Student: A glutamate sits on a strand of cold shock protein ScoF from Planctomycetaceae, with a nanobody's CDR3 loop modelled around it.

The target is: MMLAVKQSGIGNAGQSRSSFFGKAYGMAEGTIKRLTDKGFGFIDTGTPKDMFFHMSNLEGVRYEELYEGQKVSYVPGHGPKGPRAEQVKPL

The starting nanobody is: EVQLVESGGGLVKPGGSLRLSCAASGFTFSSYVMAWFRQAPGKEREFVSAIDRGGFTYYARSVKGRFTISRDNAKNSLYLQMNSLRAEDTAVYYCAASSGSPPSALPRRYDYWGQGTLVTVSS

How do they meet?

Tutor: That glutamate is E68, numbering each chain sequentially and not by an antibody scheme. From the binder's CDR3, S104 hydrogen-bonds to it, A105 pairs with its backbone, L106 rests against it and R109 forms a salt bridge. In CDR2, F56 lies against target E64 and E65, and Y58 against E65 and Y67. Framework residues F47, R61 and K64 meet target Y67, L91 and E65, respectively. All structures and outcomes here are computed, with no affinity measurements behind them.

Student: With that design as the reference, what does F56M in CDR2 do?

Tutor: It comes out behind in the prediction. Phenylalanine lays its ring against target E64 and E65, whereas the methionine variant cannot be placed reliably. A flexible chain may be a poor substitute for that flat surface.

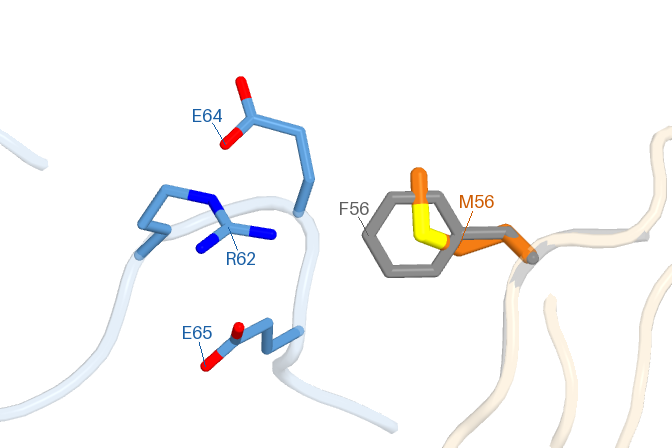
F56M overlaid on the earlier pose near target R62, E64 and E65, with the old side chain gray, the new one orange and target residues blue. In every panel, a dashed line is a polar contact in that particular model; the text goes by what most predictions agree on, which may be fewer bonds.

Student: And S104D, in CDR3?

Tutor: Predicted affinity decreases sharply. Serine touches target E68 and hydrogen-bonds to it; with aspartate, no dependable complex emerges. The likely trouble is that a hydrogen-bond donor becomes a negative charge beside another negative charge.

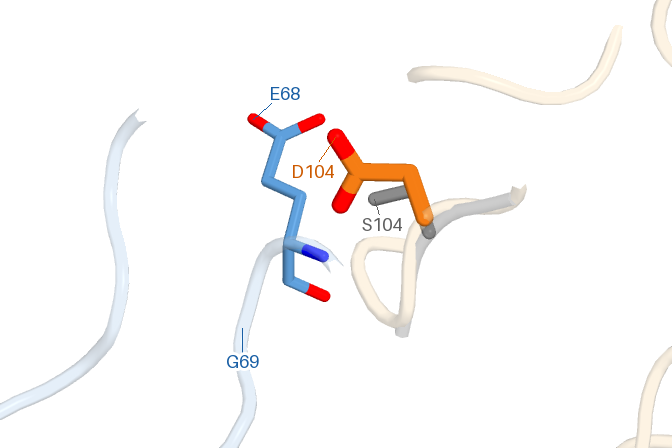
S104D overlaid on the earlier pose, beside target E68 and G69.

Student: What about P102H in the same loop?

Tutor: It comes out ahead in the prediction and becomes the reference. Neither proline nor histidine keeps a steady contact with the target here. Binder R109 gains packing against target E68, perhaps because replacing proline lets the loop adjust, but the contacts offer no direct explanation.

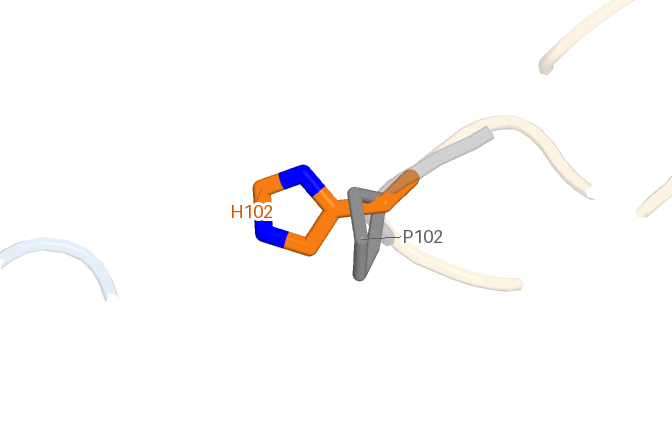
P102H, with no target residue near enough to be drawn.

Student: Carrying H102 forward, how does Y58V fare?

Tutor: It ranks lower. In the reference, this CDR2 tyrosine spans target E65, L66 and Y67. Valine still reaches E65 and Y67 but loses L66, so it seems to give up packing and supply nothing in return.

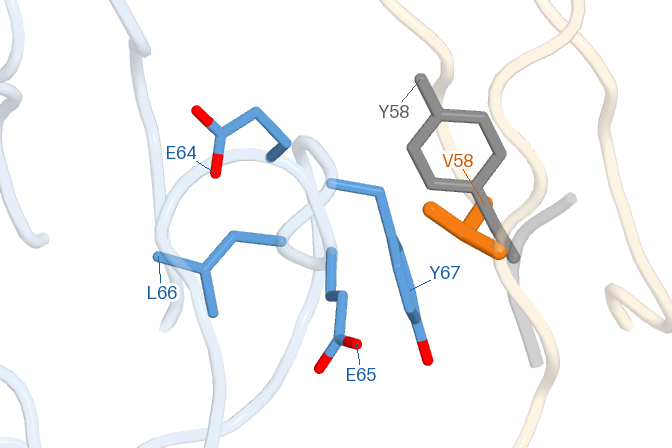
Y58V beside target E64, E65, L66 and Y67.

Student: What happens with A105R in CDR3?

Tutor: The mutation is computed to be strongly unfavorable. Alanine nestles against target Y67 and G69 while its backbone hydrogen-bonds to that of E68. The arginine variant has no trustworthy placement, suggesting that a long side chain obstructs this close approach.

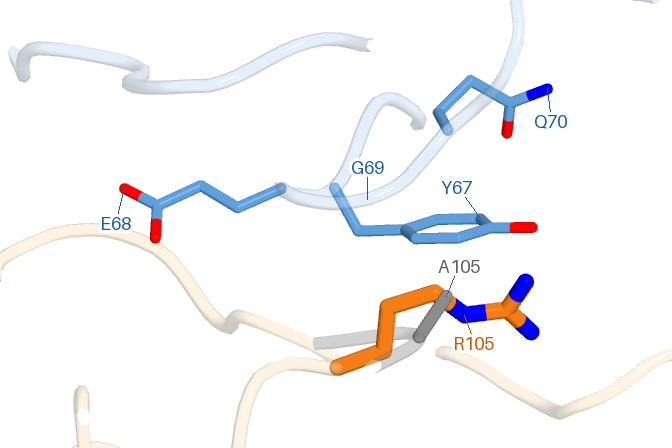
A105R with target Y67, E68, G69 and Q70.

Student: And R109F, further along the loop?

Tutor: It ranks far lower. Arginine lies against target E68 and pairs with its charge. Phenylalanine cannot form that salt bridge, which may be why the variant's position on the target becomes uncertain.

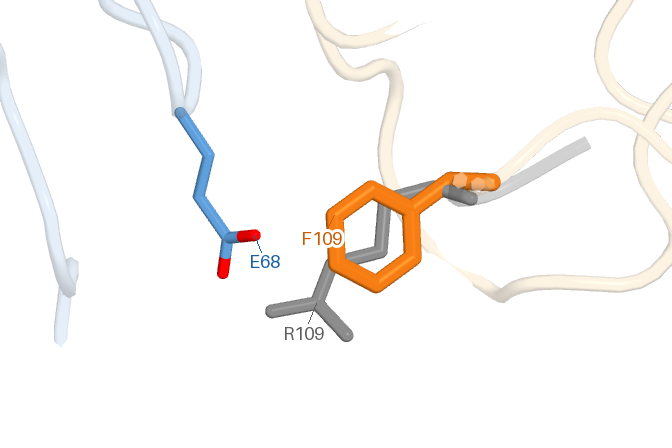
R109F near target E68.

Student: The next step is Y58S. How does it compare?

Tutor: Predicted affinity increases greatly, making this the new reference. Tyrosine's packing across target E65, L66 and Y67 gives way to a serine that touches Y67 and hydrogen-bonds to the E65 backbone. Binder H102 now rests on target L35 and hydrogen-bonds to its backbone and to D37. Meanwhile, binder K64 loses its salt bridge to E65, and L106 and R109 lose packing against target G69 and E68, respectively. Since valine ranks below tyrosine, shrinking alone seems insufficient; a short hydroxyl group that reaches the backbone probably lets the binder settle better.

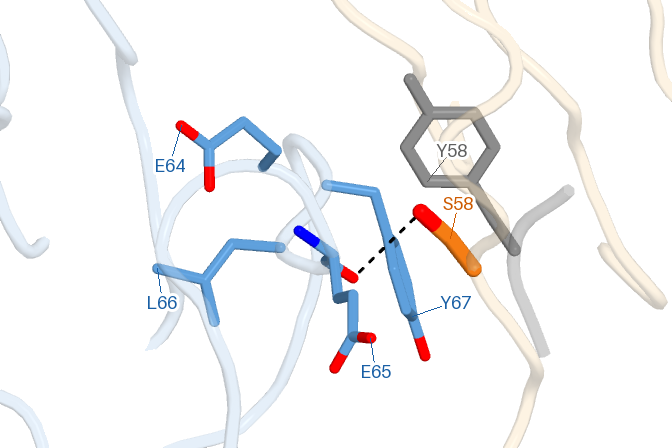
Y58S alongside target E64, E65, L66 and Y67.

Student: With S58 and H102 in place, what does T57Y do?

Tutor: It comes out behind in the prediction. This CDR2 threonine only grazes target E65, and tyrosine merely brushes E64 and E65. The larger ring gains no firm contact, though such faint interactions do not explain the decline.

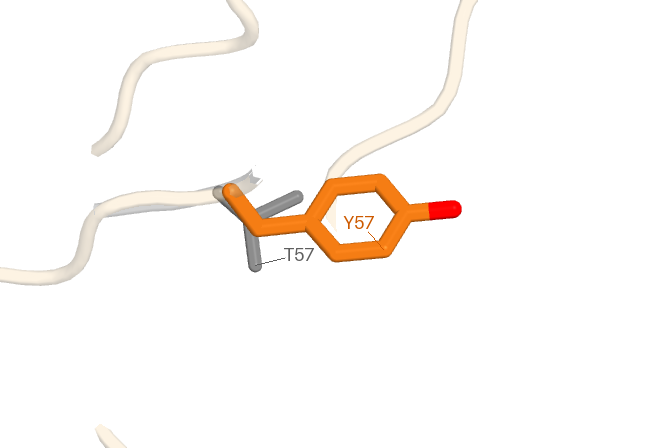
T57Y, with no target residue within drawing range.

Student: What about R109N?

Tutor: Predicted affinity decreases steeply. The salt bridge to target E68 dwindles to a glancing touch, and the binder shifts. Its S104 and L106 also lose their hold on E68, including the serine's hydrogen bond. Arginine's reach and charge appear to steady the neighboring contacts as well.

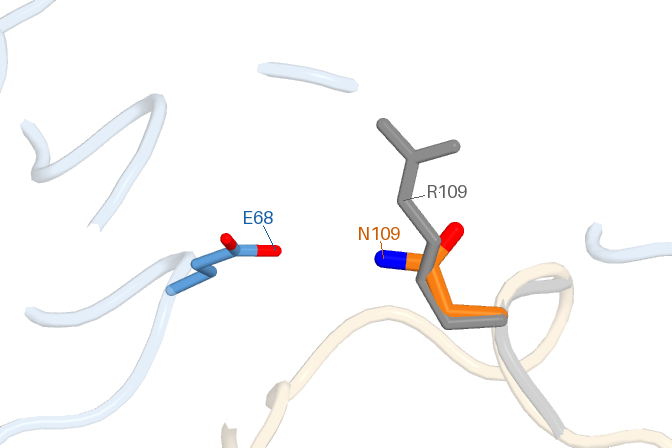
R109N near target E68, with the old binder superimposed on the new pose.

Student: Back in CDR2, how does F56T rank?

Tutor: Lower than the reference. Phenylalanine now contacts just target E64, while threonine touches E64 and E65. Binder R109 regains packing on target E68, but H102 loses its packing against D37. Touching more residues need not help, and a small branched side chain may cover E64 less well than a ring.

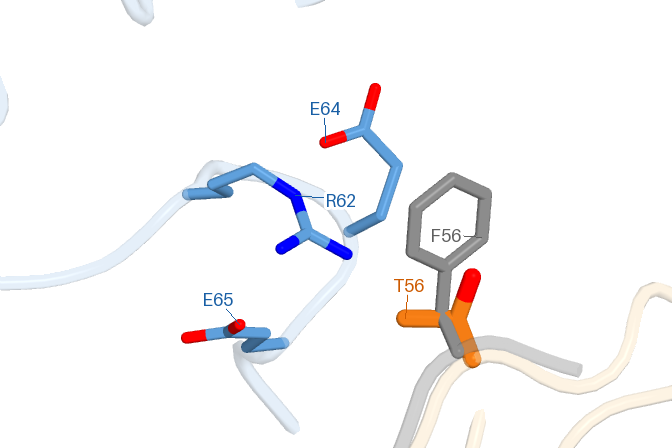
F56T beside target R62, E64 and E65.

Student: And S58I?

Tutor: It falls far behind in the prediction. Serine bonds to the target's E65 backbone and touches Y67, while the isoleucine variant finds no reliable arrangement. Isoleucine has no hydroxyl for that bond, and its branched bulk may also fit poorly.

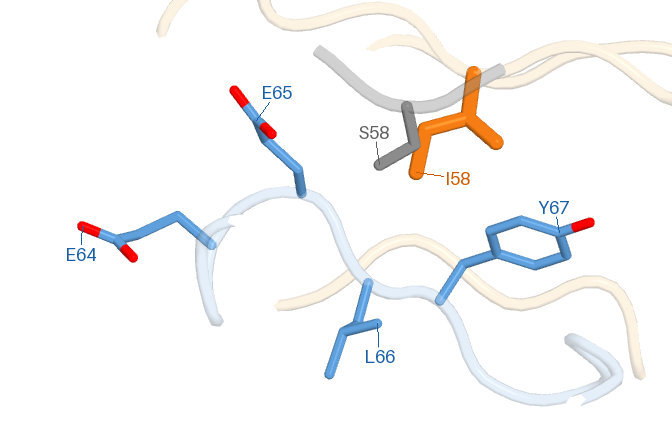
S58I with target E64, E65, L66 and Y67.

Student: What does F56H give?

Tutor: Predicted affinity is about unchanged, so the reference keeps F56. Histidine rests against target E64 just as phenylalanine does. That suggests a flat ring is the useful feature here, even when it is more polar.

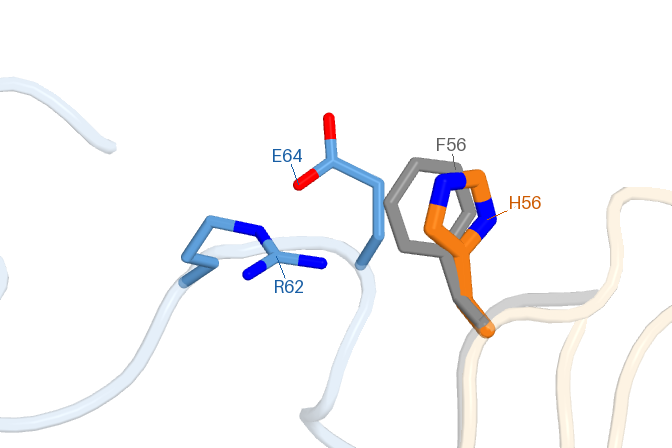
F56H next to target R62 and E64.

Student: How does A105W turn out?

Tutor: It ranks far lower. Alanine's snug fit against target Y67 and G69 gives way to a complex that cannot be modelled with confidence. Tryptophan's bulk probably keeps the binder's backbone from pairing with target E68.

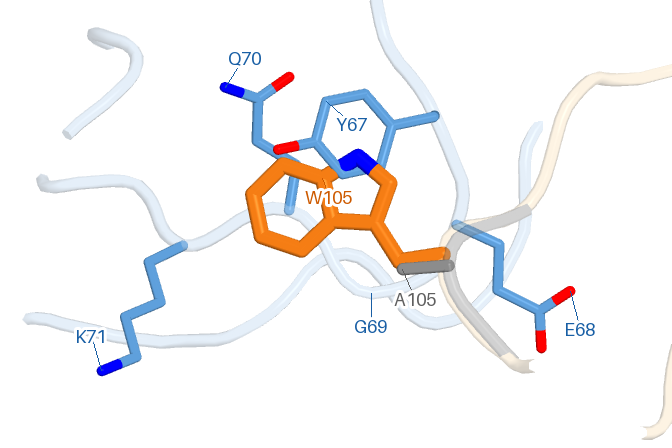
A105W overlaid on the earlier pose, among target Y67, E68, G69, Q70 and K71.

Student: And its neighbor, with S104Y?

Tutor: That is computed to be highly unfavorable. Serine hydrogen-bonds to target E68, but the tyrosine variant has no convincing placement. Tyrosine retains a hydroxyl, yet carries it much farther out on a rigid ring. Taken with aspartate, this suggests a need for a donor that is also short.

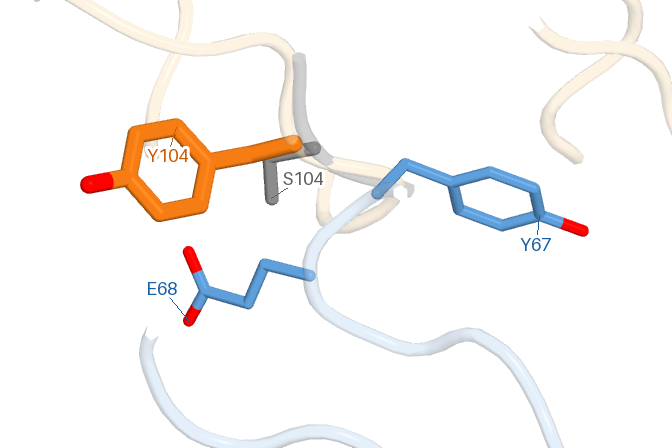
S104Y overlaid on the earlier pose, near target Y67 and E68.

Student: What comes of A105T?

Tutor: A large decrease in predicted affinity. Alanine's contacts along target Y67, E68 and G69 have no dependable counterpart in this variant. Threonine is only modestly bigger, but it branches right beside the backbone, where space seems scarce.

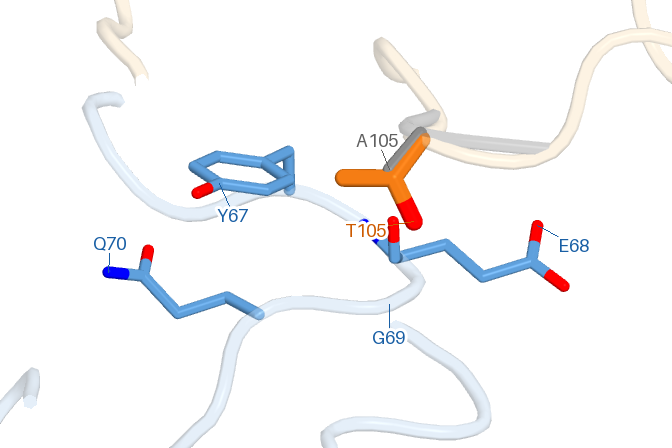
A105T overlaid on the earlier pose, with target Y67, E68, G69 and Q70.

Student: How does R109F fare now that the reference has S58?

Tutor: It again ranks far lower. The salt bridge to target E68 disappears, and phenylalanine makes no lasting contact of its own. Binder S104 and L106 come away from E68, as they do with asparagine, supporting the idea that arginine anchors this part of the loop.

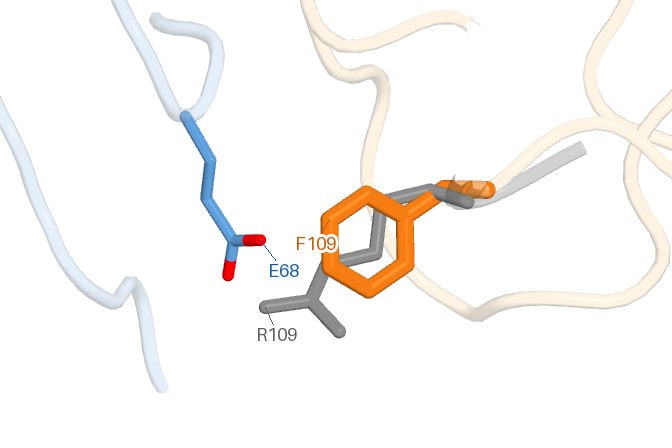
R109F in the S58 background, near target E68.

Student: What about S58M?

Tutor: The mutation is computed to be very unfavorable. Methionine lies against target E65 and Y67 but lacks serine's hydrogen bond to the backbone, and binder H102 loses its packing against target D37. Nonpolar contact apparently cannot replace what the small hydroxyl provides.

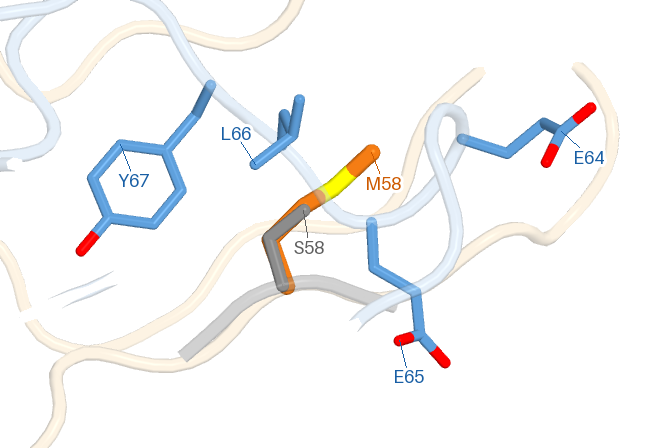
S58M beside target E64, E65, L66 and Y67.

Student: And F56M on the present reference?

Tutor: Predicted affinity decreases. Methionine touches target E64, as phenylalanine does, so the contacts alone do not account for the difference. A preference for a ring would fit, since histidine holds level while methionine and threonine fall behind.

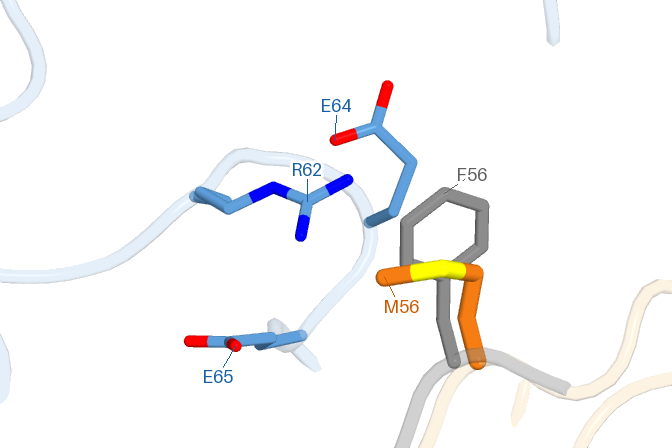
F56M with target R62, E64 and E65.

Student: What does A105Q do?

Tutor: It comes out far behind in the prediction. Where alanine tucks against target Y67 and G69 and pairs with the E68 backbone, glutamine leaves the binding geometry unresolved. Arginine, tryptophan, threonine and glutamine differ chemically but are all larger than alanine, so crowding is the simplest inference.

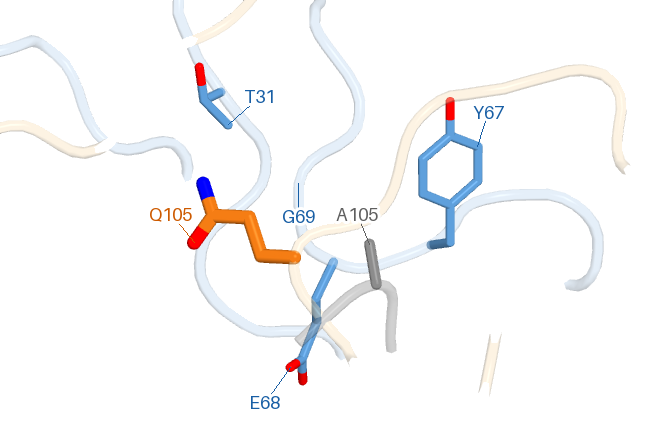
A105Q among target T31, Y67, E68 and G69.

Student: Which design ranks highest overall?

Tutor: The one carrying Y58S and P102H, which ranks far above the start and has a confidently predicted interface.

Its sequence is: EVQLVESGGGLVKPGGSLRLSCAASGFTFSSYVMAWFRQAPGKEREFVSAIDRGGFTSYARSVKGRFTISRDNAKNSLYLQMNSLRAEDTAVYYCAASSGSHPSALPRRYDYWGQGTLVTVSS

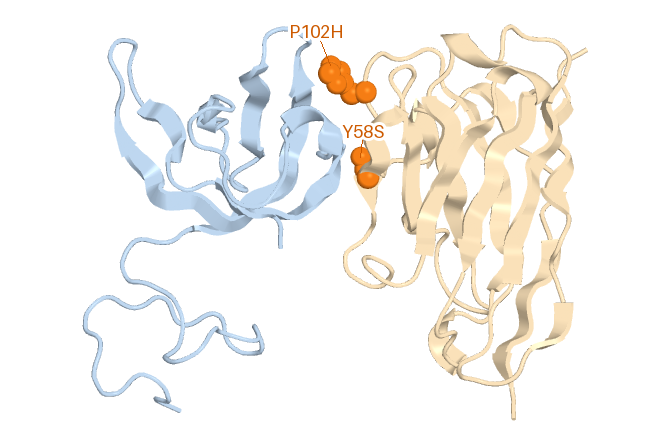
The whole final complex, with the target pale blue, the binder pale orange and the side chains from Y58S and P102H as orange spheres.

Student: So what does this target want from a binder?

Tutor: The predictions favor a CDR3 fitted closely around target E68. That means a long, positive arginine at binder position 109 for the salt bridge, a short hydrogen-bond donor at 104, and a tiny alanine at 105. In the final model, the backbones of binder P103 and A105 both bond to the E68 backbone, while L106 adds packing against that residue.

They also favor serine at binder position 58, reaching the backbone of target E65. With that serine present, histidine at 102 lies along target L35, T36 and D37 and hydrogen-bonds to L35 and D37. Binder position 56 does best with a flat ring against target E64, either phenylalanine or histidine. Framework F47 and R61 touch target Y67 and L91, though no mutation tests their importance.

The predictions disfavor extra bulk at 105, an acidic or bulky residue at 104, neutral replacements at 109, nonpolar side chains at 58, tyrosine at 57 and loss of the ring at 56. Although the site is acidic, positive charge appears useful only where it fits: arginine is favored at 109 and strongly disfavored at 105.